# Side-chain replacements in an antibody Fv against Tuber mL49

The binder, an antibody Fv, covers a patch of helices and neighbouring loops on the large ribosomal subunit protein mL49 from Tuber. This surface mixes hydrophobic side chains with acidic and basic ones. All structures and binding effects described here are computed, not measured.

Target sequence: MLPTTNCYIVQRKIEPLPYFVHRTENNNFPVYQEYKAGGNKLQTRIRRVEGNLQFLRDQIESALRMEKGQVKISSLAGHVIVKGRRRDEIVRFLSDLGF

Starting binder: VH: QVQLQQSGAELVKPGASVKLSCKASGYTSPSNTIYWVKQRPGQGLEWIGEIDMDKGKTNFNEKFKSKATLTVDKSSSTAYMQLSSLTSEDSAVYYCTRKKILSYWGQGTLVTVSA VL: DIQMTQSPASLSVSVGETVTITCRASENILNLVAWYQQKQGKSPQLLVYAASNLGDGVPSRFSGSGSGTQYSLKINSLQSEDFGSYYCQHYSVFQITFGGGTKLEIK

Numbering is sequential along each chain and follows no antibody scheme. Binder residues are marked heavy or light. At the start, the heavy chain lies around target V91, R92 and D96, while the light chain spans target F55 to R65 and reaches F93 and L97. Each trial is compared with the reference, the best design up to that point.

## Trial 1

The replacements are heavy I101K and light S52L/S92H/F94V. Heavy I101 rests against target D96. Light S52 grazes target P16, light S92 meets target A63, and light F94 covers target L64 and R65.

With this variant in place, the binder is predicted to hold the target more loosely, and the reference stays. Light H92 hydrogen-bonds to the backbone of target S62 and A63, and light L52 settles against target P16. However, light V94 no longer reaches target L64, and heavy K101 leaves target D96. The lost packing may outweigh the gains.

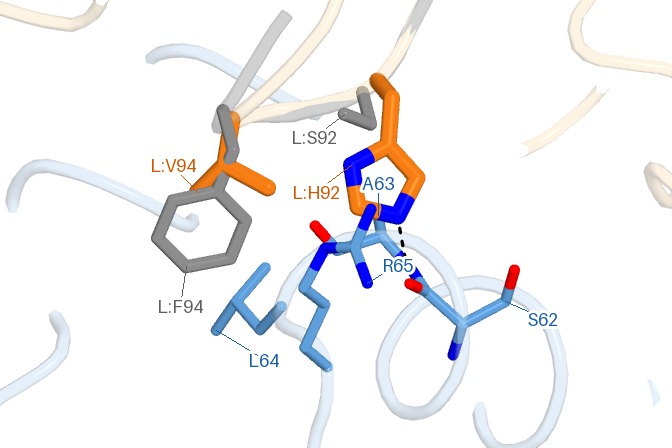
Light S92H/F94V beside target S62, A63, L64 and R65, with old side chains gray, new ones orange and target residues blue. These views use one predicted model apiece and draw its polar contacts as dashes; the discussion ignores those that don't recur across predictions.

## Trial 2

Heavy Y27K/T33Y alters CDR-H1. Heavy Y27 has no lasting contact with the target, and heavy T33 only brushes target R92.

The variant's modelled grip is tighter than before, and it becomes the reference. Heavy Y33 lies against target R92 and hydrogen-bonds to it, heavy K100 gains contact with target D96, and heavy K27 remains clear of the target. Tyrosine offers arginine both a flat face and a hydroxyl, a plausible source of the gain, though neither replacement is tested alone.

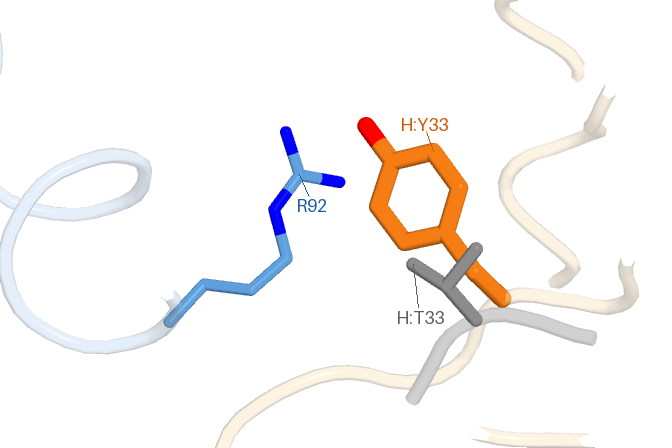
Heavy T33Y beside target R92.

## Trial 3

Next comes light L32V/A50G/N53Y/Y91H. Light L32 sits against target F93 and L97. Target L97 also meets light Y91 and, faintly, light A50, while light N53 skims target I14.

Introducing these replacements sharply lowers the predicted affinity, so they are dropped. Light V32 keeps its partners and light Y53 reaches target P16 and L17. Light G50 loses touch, light H91 moves to target D96, and light V93 loses its packing against target A63. Thinner hydrophobic cover around target L97 may be the cost.

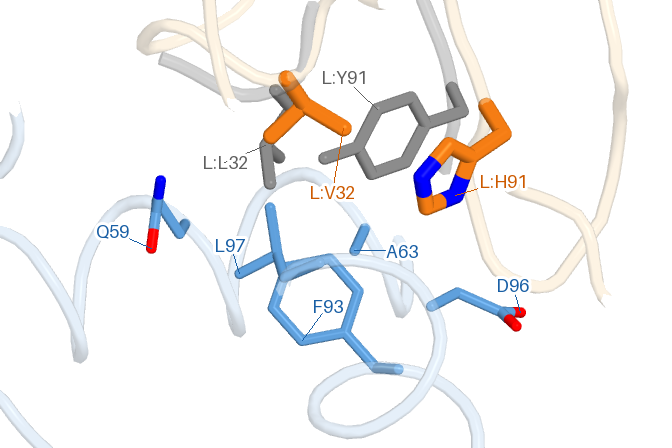
Light L32V/Y91H with target Q59, A63, F93, D96 and L97.

## Trial 4

In heavy S29T/I101R, the old serine grazes target S95 and the old isoleucine leans on target D96.

With the pair installed, the binder is expected to bind about as before, and the reference is unchanged. Heavy T29 still grazes target S95. Heavy R101 only brushes target S95, D96 and G98, forming no salt bridge. The isoleucine's contact therefore seems dispensable.

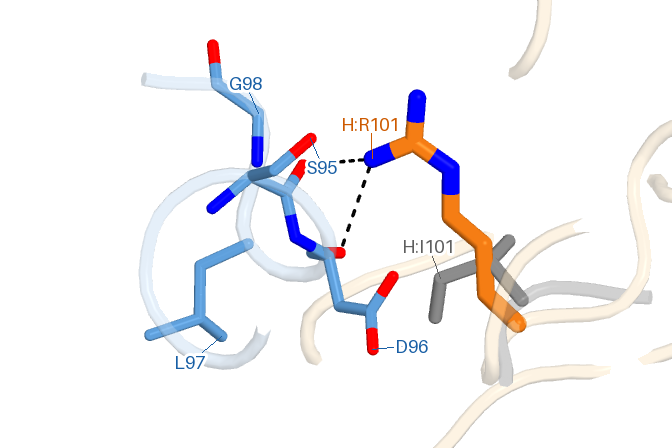
Heavy I101R near target S95, D96, L97 and G98.

## Trial 5

This trial combines heavy Y33R/E50Q with light S52W/Y91S. Heavy Y33 bonds to target R92, which heavy E50 touches lightly. Light S52 skims target I14 and P16, and light Y91 rests on target L97.

The computed grip is far looser, and the variant is set aside. Heavy R33 puts a positive charge beside target R92, while the other new side chains find no stable partner. Light L32 also loses target L97, and heavy K100 and I101 leave target D96. Repulsion and lost packing probably outweigh a new salt bridge from heavy D52 to target R92.

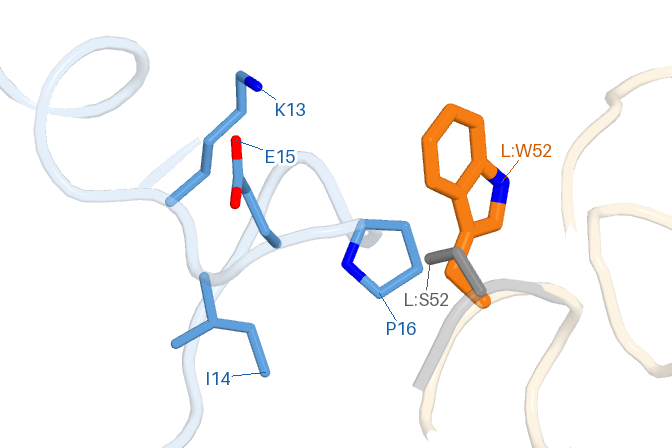
Light S52W near target K13, I14, E15 and P16.

## Trial 6

Heavy I101F/light V93R enlarges both side chains. Heavy I101 contacts target D96. Light V93 nestles against target A63, L64 and E89, and its backbone hydrogen-bonds to that of A63.

These replacements greatly reduce the predicted affinity and are not kept. Heavy F101 still meets target D96, but light R93 merely grazes target S62. Light L32 loses target F93, and light Y91 loses target L97. A long, charged side chain seems a poor fit for the valine's niche.

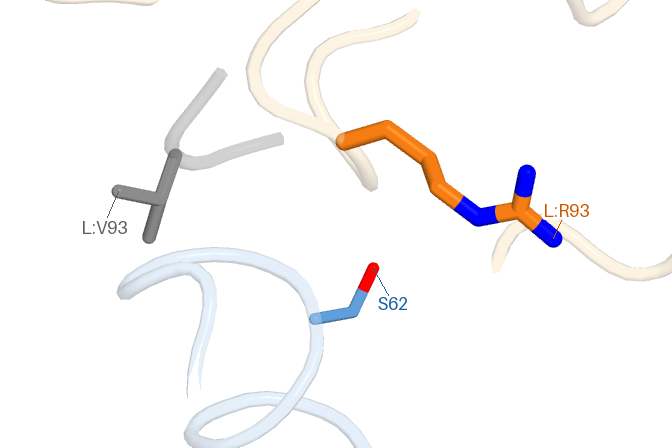
Light V93R near target S62, with the old binder laid onto the new pose.

## Trial 7

The pair here is heavy S31W/light A50L. Heavy S31 lies against target R92, and light A50 just reaches target L97.

With both in place, modelled binding is weaker, and the reference stands. Heavy W31 spreads across target D88, V91, R92 and S95, and light L50 meets target L17 and L97. Meanwhile heavy P30 loses target V91, heavy K100 loses target D96, and light L32 loses target L97. The added bulk appears to displace existing contacts.

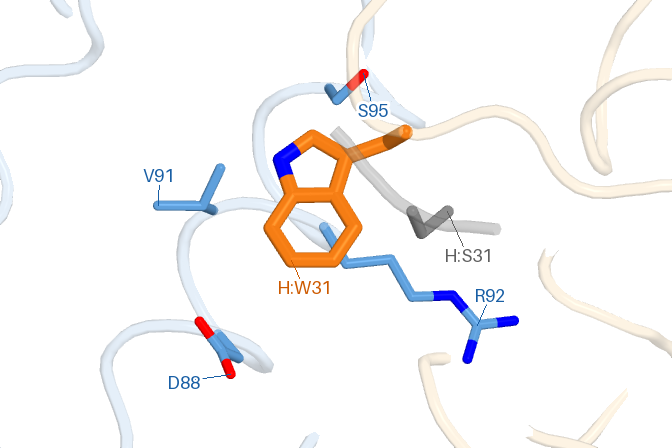
Heavy S31W with target D88, V91, R92 and S95.

## Trial 8

Light L32Y/V93L changes the leucine that contacts target F93 and L97, along with the valine against target A63, L64 and E89.

The variant's predicted grip is much looser, and it is discarded. No reliable bound arrangement emerges, so its contacts cannot be read. Both side chains grow in already occupied places, making crowding a possible cause.

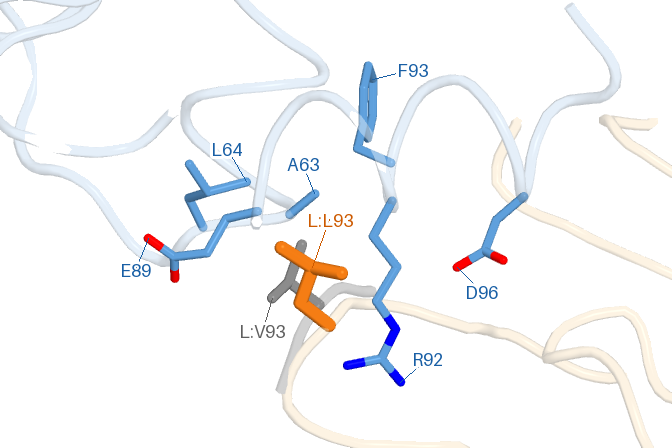
Light V93L with target A63, L64, E89, R92, F93 and D96.

## Trial 9

Heavy P30R/E50K replaces a proline resting on target V91 and S95 and a glutamate at the edge of target R92.

Introducing the pair cuts the expected affinity steeply, and the reference remains. The model cannot place this binder with confidence. Extra positive charge near target R92 is a reasonable suspect, but there are no dependable contacts to confirm it.

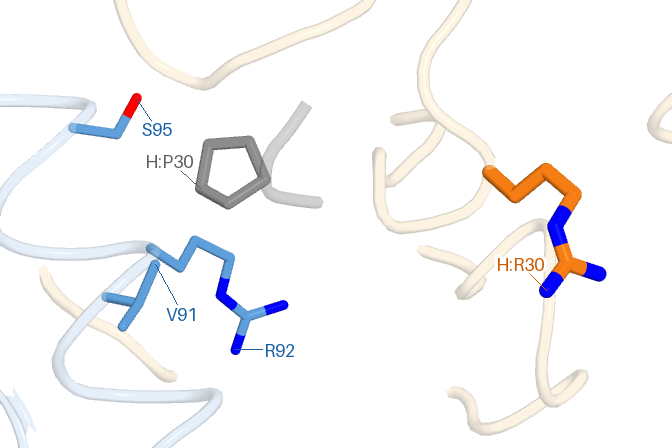
Heavy P30R near target V91, R92 and S95, with the variant laid onto the earlier design's pose.

## Trial 10

In heavy Y33H/light L30F, the old tyrosine lies against target R92 and hydrogen-bonds to it. The old leucine covers target F55, D58 and Q59, with a backbone hydrogen bond to Q59.

With these changes, the binder is predicted to bind more tightly, and it becomes the reference. Heavy H33 preserves both interactions with target R92. Light F30 keeps the leucine's contacts and extends to target S62, and light L32 gains target Q59 and A63, although heavy K100 loses its packing against target D96. Broader coverage of the helix by the phenyl ring may explain the gain.

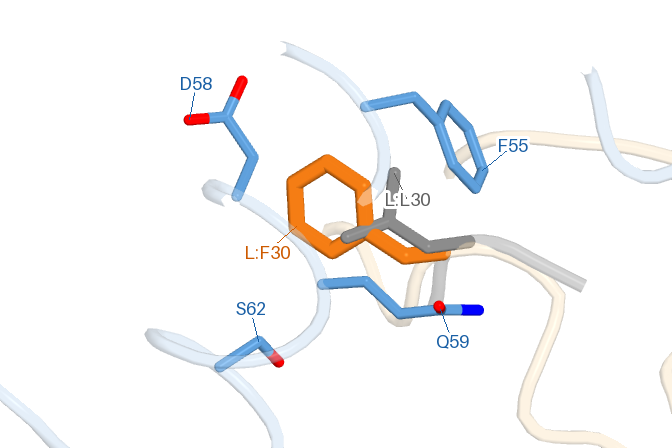
Light L30F with target F55, D58, Q59 and S62.

## Trial 11

Heavy I101E/light F30D puts acids in place of the isoleucine against target D96 and the ring covering target F55, D58, Q59 and S62.

The modelled grip is far looser, so neither is retained. No trustworthy pose is found. Each acid would lie near a target aspartate, D96 or D58, so repulsion could compound the loss of hydrophobic surface.

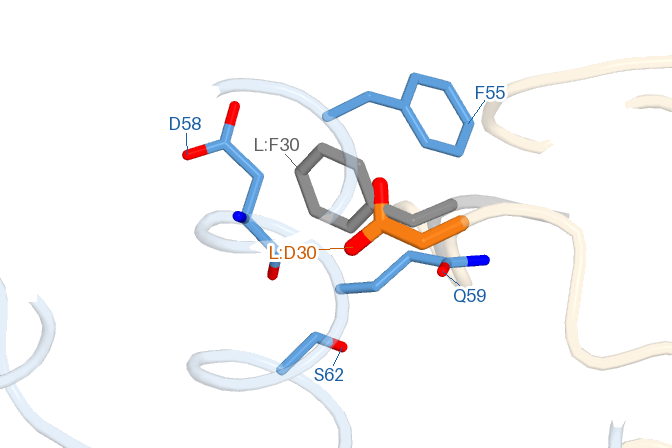
Light F30D with target F55, D58, Q59 and S62.

## Trial 12

Light Y49P/Y91K exchanges a framework tyrosine lying on target L97 and a CDR-L3 tyrosine that now only brushes target D96 and L97.

The replacements lower the computed affinity and are dropped. The binder shifts, light P49 loses contact, and light Q95 gives up its hydrogen bond to target R65. Light K91 forms a salt bridge with target D96 but also approaches target R92. That nearby like charge may offset the bridge's value.

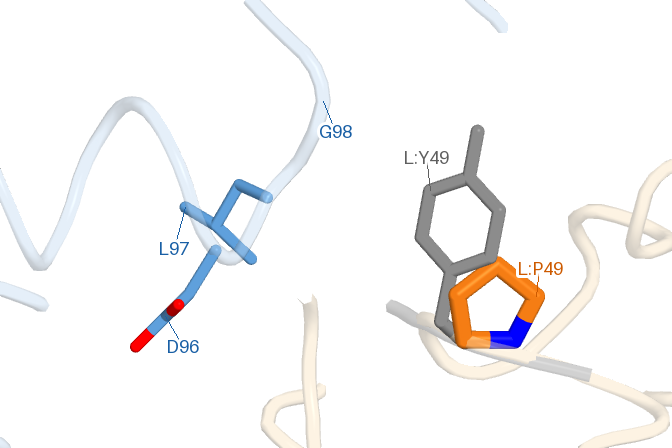
Light Y49P near target D96, L97 and G98.

## Trial 13

Heavy P30V/light A50E alters the proline against target V91 and S95 and the alanine skimming target P16 and L97.

With this pair, predicted binding is looser, and the reference holds. Light E50 forms a salt bridge with target R12 and lies against target L97. The pose moves, however, and heavy V30, heavy S31, light Y49 and light Q95 all lose contacts. The new bridge apparently does not repay those losses.

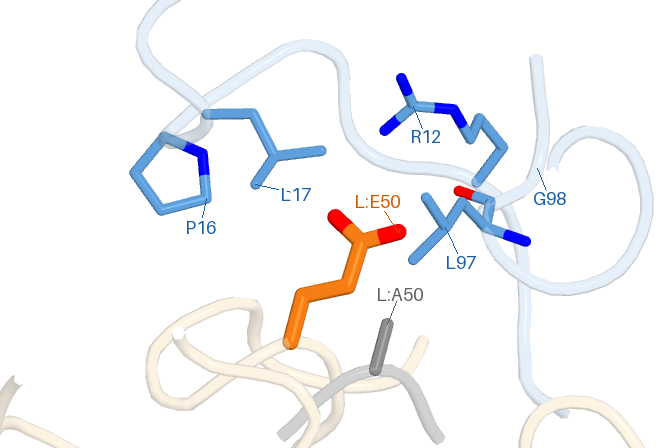
Light A50E with target R12, P16, L17, L97 and G98.

## Trial 14

In light F30T/Q95D, the old ring covers target F55, D58, Q59 and S62, and the old glutamine hydrogen-bonds to target R65.

The expected grip is much looser, and the variant is not carried forward. Light D95 makes a salt bridge with target R65, but light T30 no longer reaches target F55 or S62. Light L32 loses target Q59 and L97, and heavy K55 loses its salt bridge to target D88. Reduced packing along the helix probably contributes.

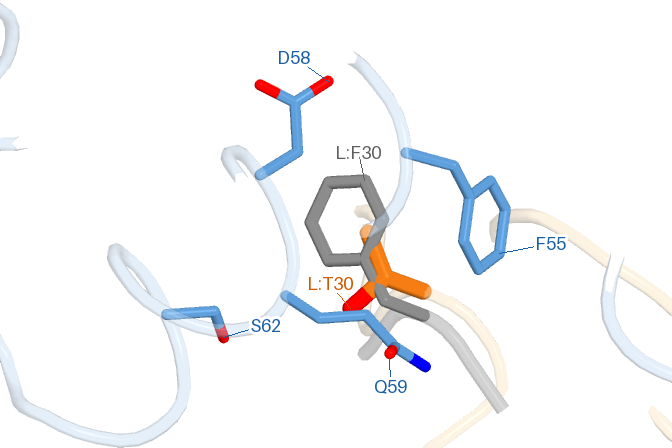
Light F30T with target F55, D58, Q59 and S62.

## Trial 15

This trial joins heavy P30S/Y35W/K55R with light L32S. Heavy P30 meets target V91 and S95, heavy Y35 grazes target R92, and heavy K55 pairs with target D88. Light L32 contacts target Q59, A63, F93 and L97.

Introducing the set decreases the predicted affinity, leaving the reference in place. Heavy R55 keeps the salt bridge, but both serines make only glancing contact and heavy W35 makes none that lasts. As the binder shifts, light E27 pairs with target R65, while heavy H33 loses its hydrogen bond to target R92. Losing the leucine's broad contact is one likely cost.

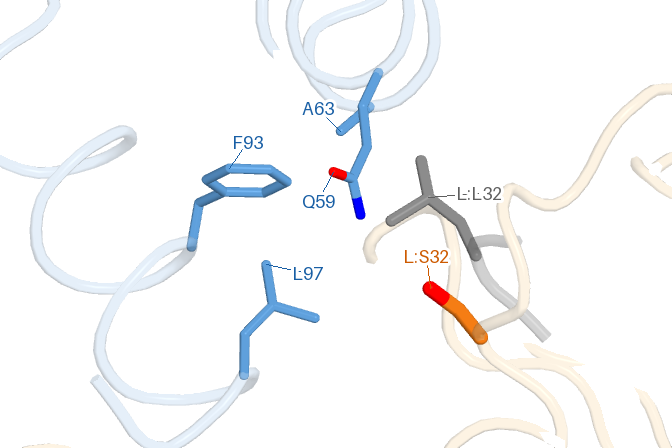
Light L32S with target Q59, A63, F93 and L97.

## Trial 16

Heavy H33T/K99Y replaces the histidine bonded to target R92 and a lysine that brushes target S95 and D96.

With both in place, the binder is modelled to bind far more loosely, and they are discarded. Heavy T33 still touches and hydrogen-bonds to target R92, heavy Y99 grazes target Y8 and D96, and light V93 loses target E89. These modest changes do not explain so large a drop.

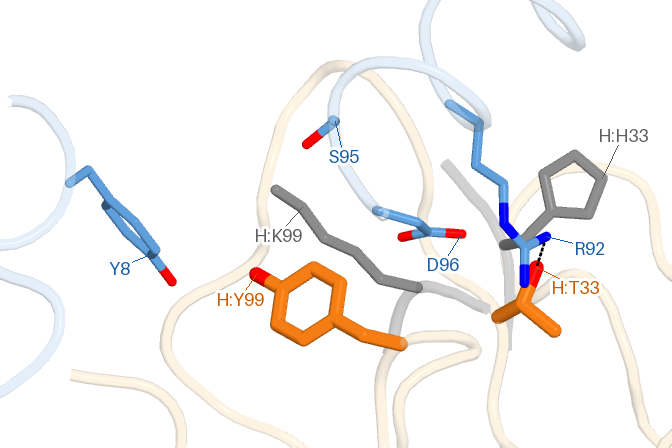
Heavy H33T/K99Y with target Y8, R92, S95 and D96.

## Trial 17

The replacements are heavy H33Y/I101R and light N31L/V93T. Heavy H33 bonds to target R92, and heavy I101 meets target D96. Light N31 touches target L17, and light V93 sits against target A63, L64 and E89.

The predicted grip is tighter, and this variant becomes the reference. In a shifted pose, light L31 spans target L17 and F55, and light T93 meets target A63 and R65. Heavy Y33 lies against target R92 without the hydrogen bond, while heavy R101, P30 and S31 lose their contacts. Salt bridges form from heavy K100 to target D96 and from light E27 to target R65. These and the leucine's hydrophobic contact could account for the gain, but no single replacement can be credited.

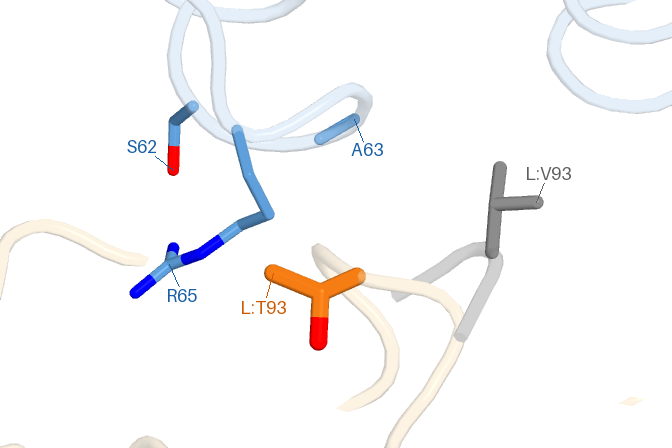
Light V93T with target S62, A63 and R65, with the old binder laid onto the new pose.

## Trial 18

Heavy Y33I is combined with light F30Y/L31R/F94Y. Heavy Y33 and light F94 both lie against target R92. Light F30 covers target F55, D58, Q59 and S62, and light L31 spans target L17 and F55.

These replacements greatly decrease the computed affinity and are not kept. The complex has no dependable pose. Placing arginine against the hydrophobic target L17 and F55 could be costly, as could removing a ring from beside target R92.

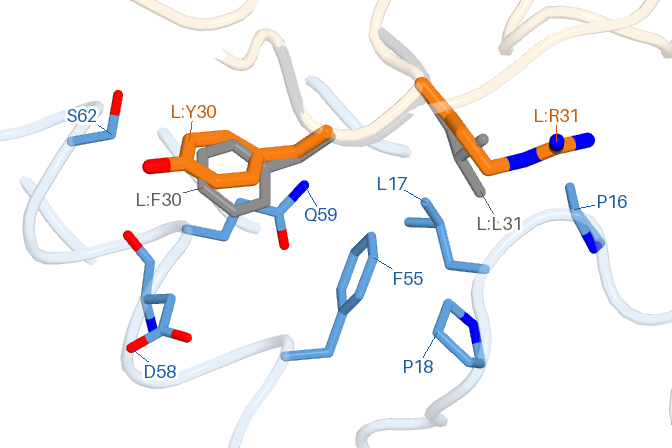
Light F30Y/L31R near target P16, L17, P18, F55, D58, Q59 and S62, with the variant laid onto the earlier design's pose.

## The best design and what the target wants

The trial 17 design is the best overall, with a confidently modelled interface and far stronger predicted binding than the start. It carries heavy Y27K/T33Y/I101R and light L30F/N31L/V93T.

Final binder: VH: QVQLQQSGAELVKPGASVKLSCKASGKTSPSNYIYWVKQRPGQGLEWIGEIDMDKGKTNFNEKFKSKATLTVDKSSSTAYMQLSSLTSEDSAVYYCTRKKRLSYWGQGTLVTVSA VL: DIQMTQSPASLSVSVGETVTITCRASENIFLLVAWYQQKQGKSPQLLVYAASNLGDGVPSRFSGSGSGTQYSLKINSLQSEDFGSYYCQHYSTFQITFGGGTKLEIK

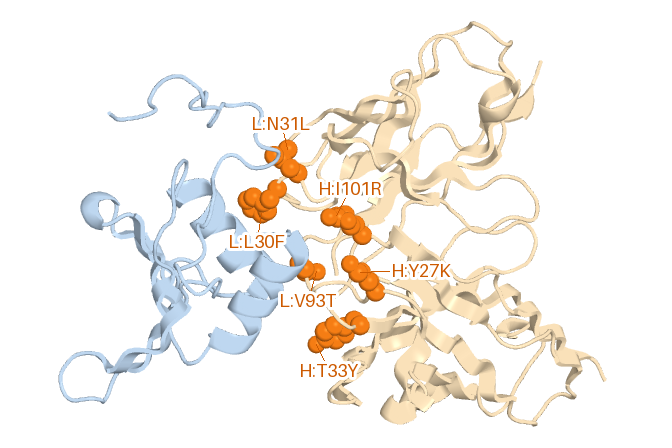
The whole final complex, with the target pale blue, the binder pale orange and side chains that differ from the start as orange spheres.

The predictions favor hydrophobic cover from CDR-L1: phenylalanine at light 30 over target F55, D58, Q59 and S62, leucine at light 31 across target L17 and F55, and leucine at light 32 against target L97. Light A50 and N53 border target P16. A compact, branched valine or threonine suits light 93 beside target A63.

Around target R92, they favor aromatic and acidic partners. Tyrosine or histidine suits heavy 33, and in the final model light F94 adds packing, heavy Y35 a hydrogen bond and heavy E50 a salt bridge. Heavy K100 pairs with target D96 and light E27 with target R65, while heavy 101 needs no direct contact.

They disfavor new positive charge beside target R92, acids near target D58 or D96, small polar residues at light 30 or 32, larger ones at light 93, and loss of light Y91. Added bulk or a new salt bridge tends to fare poorly when established packing is lost with it. Because every trial combines replacements, these preferences remain inferences from the modelled combinations.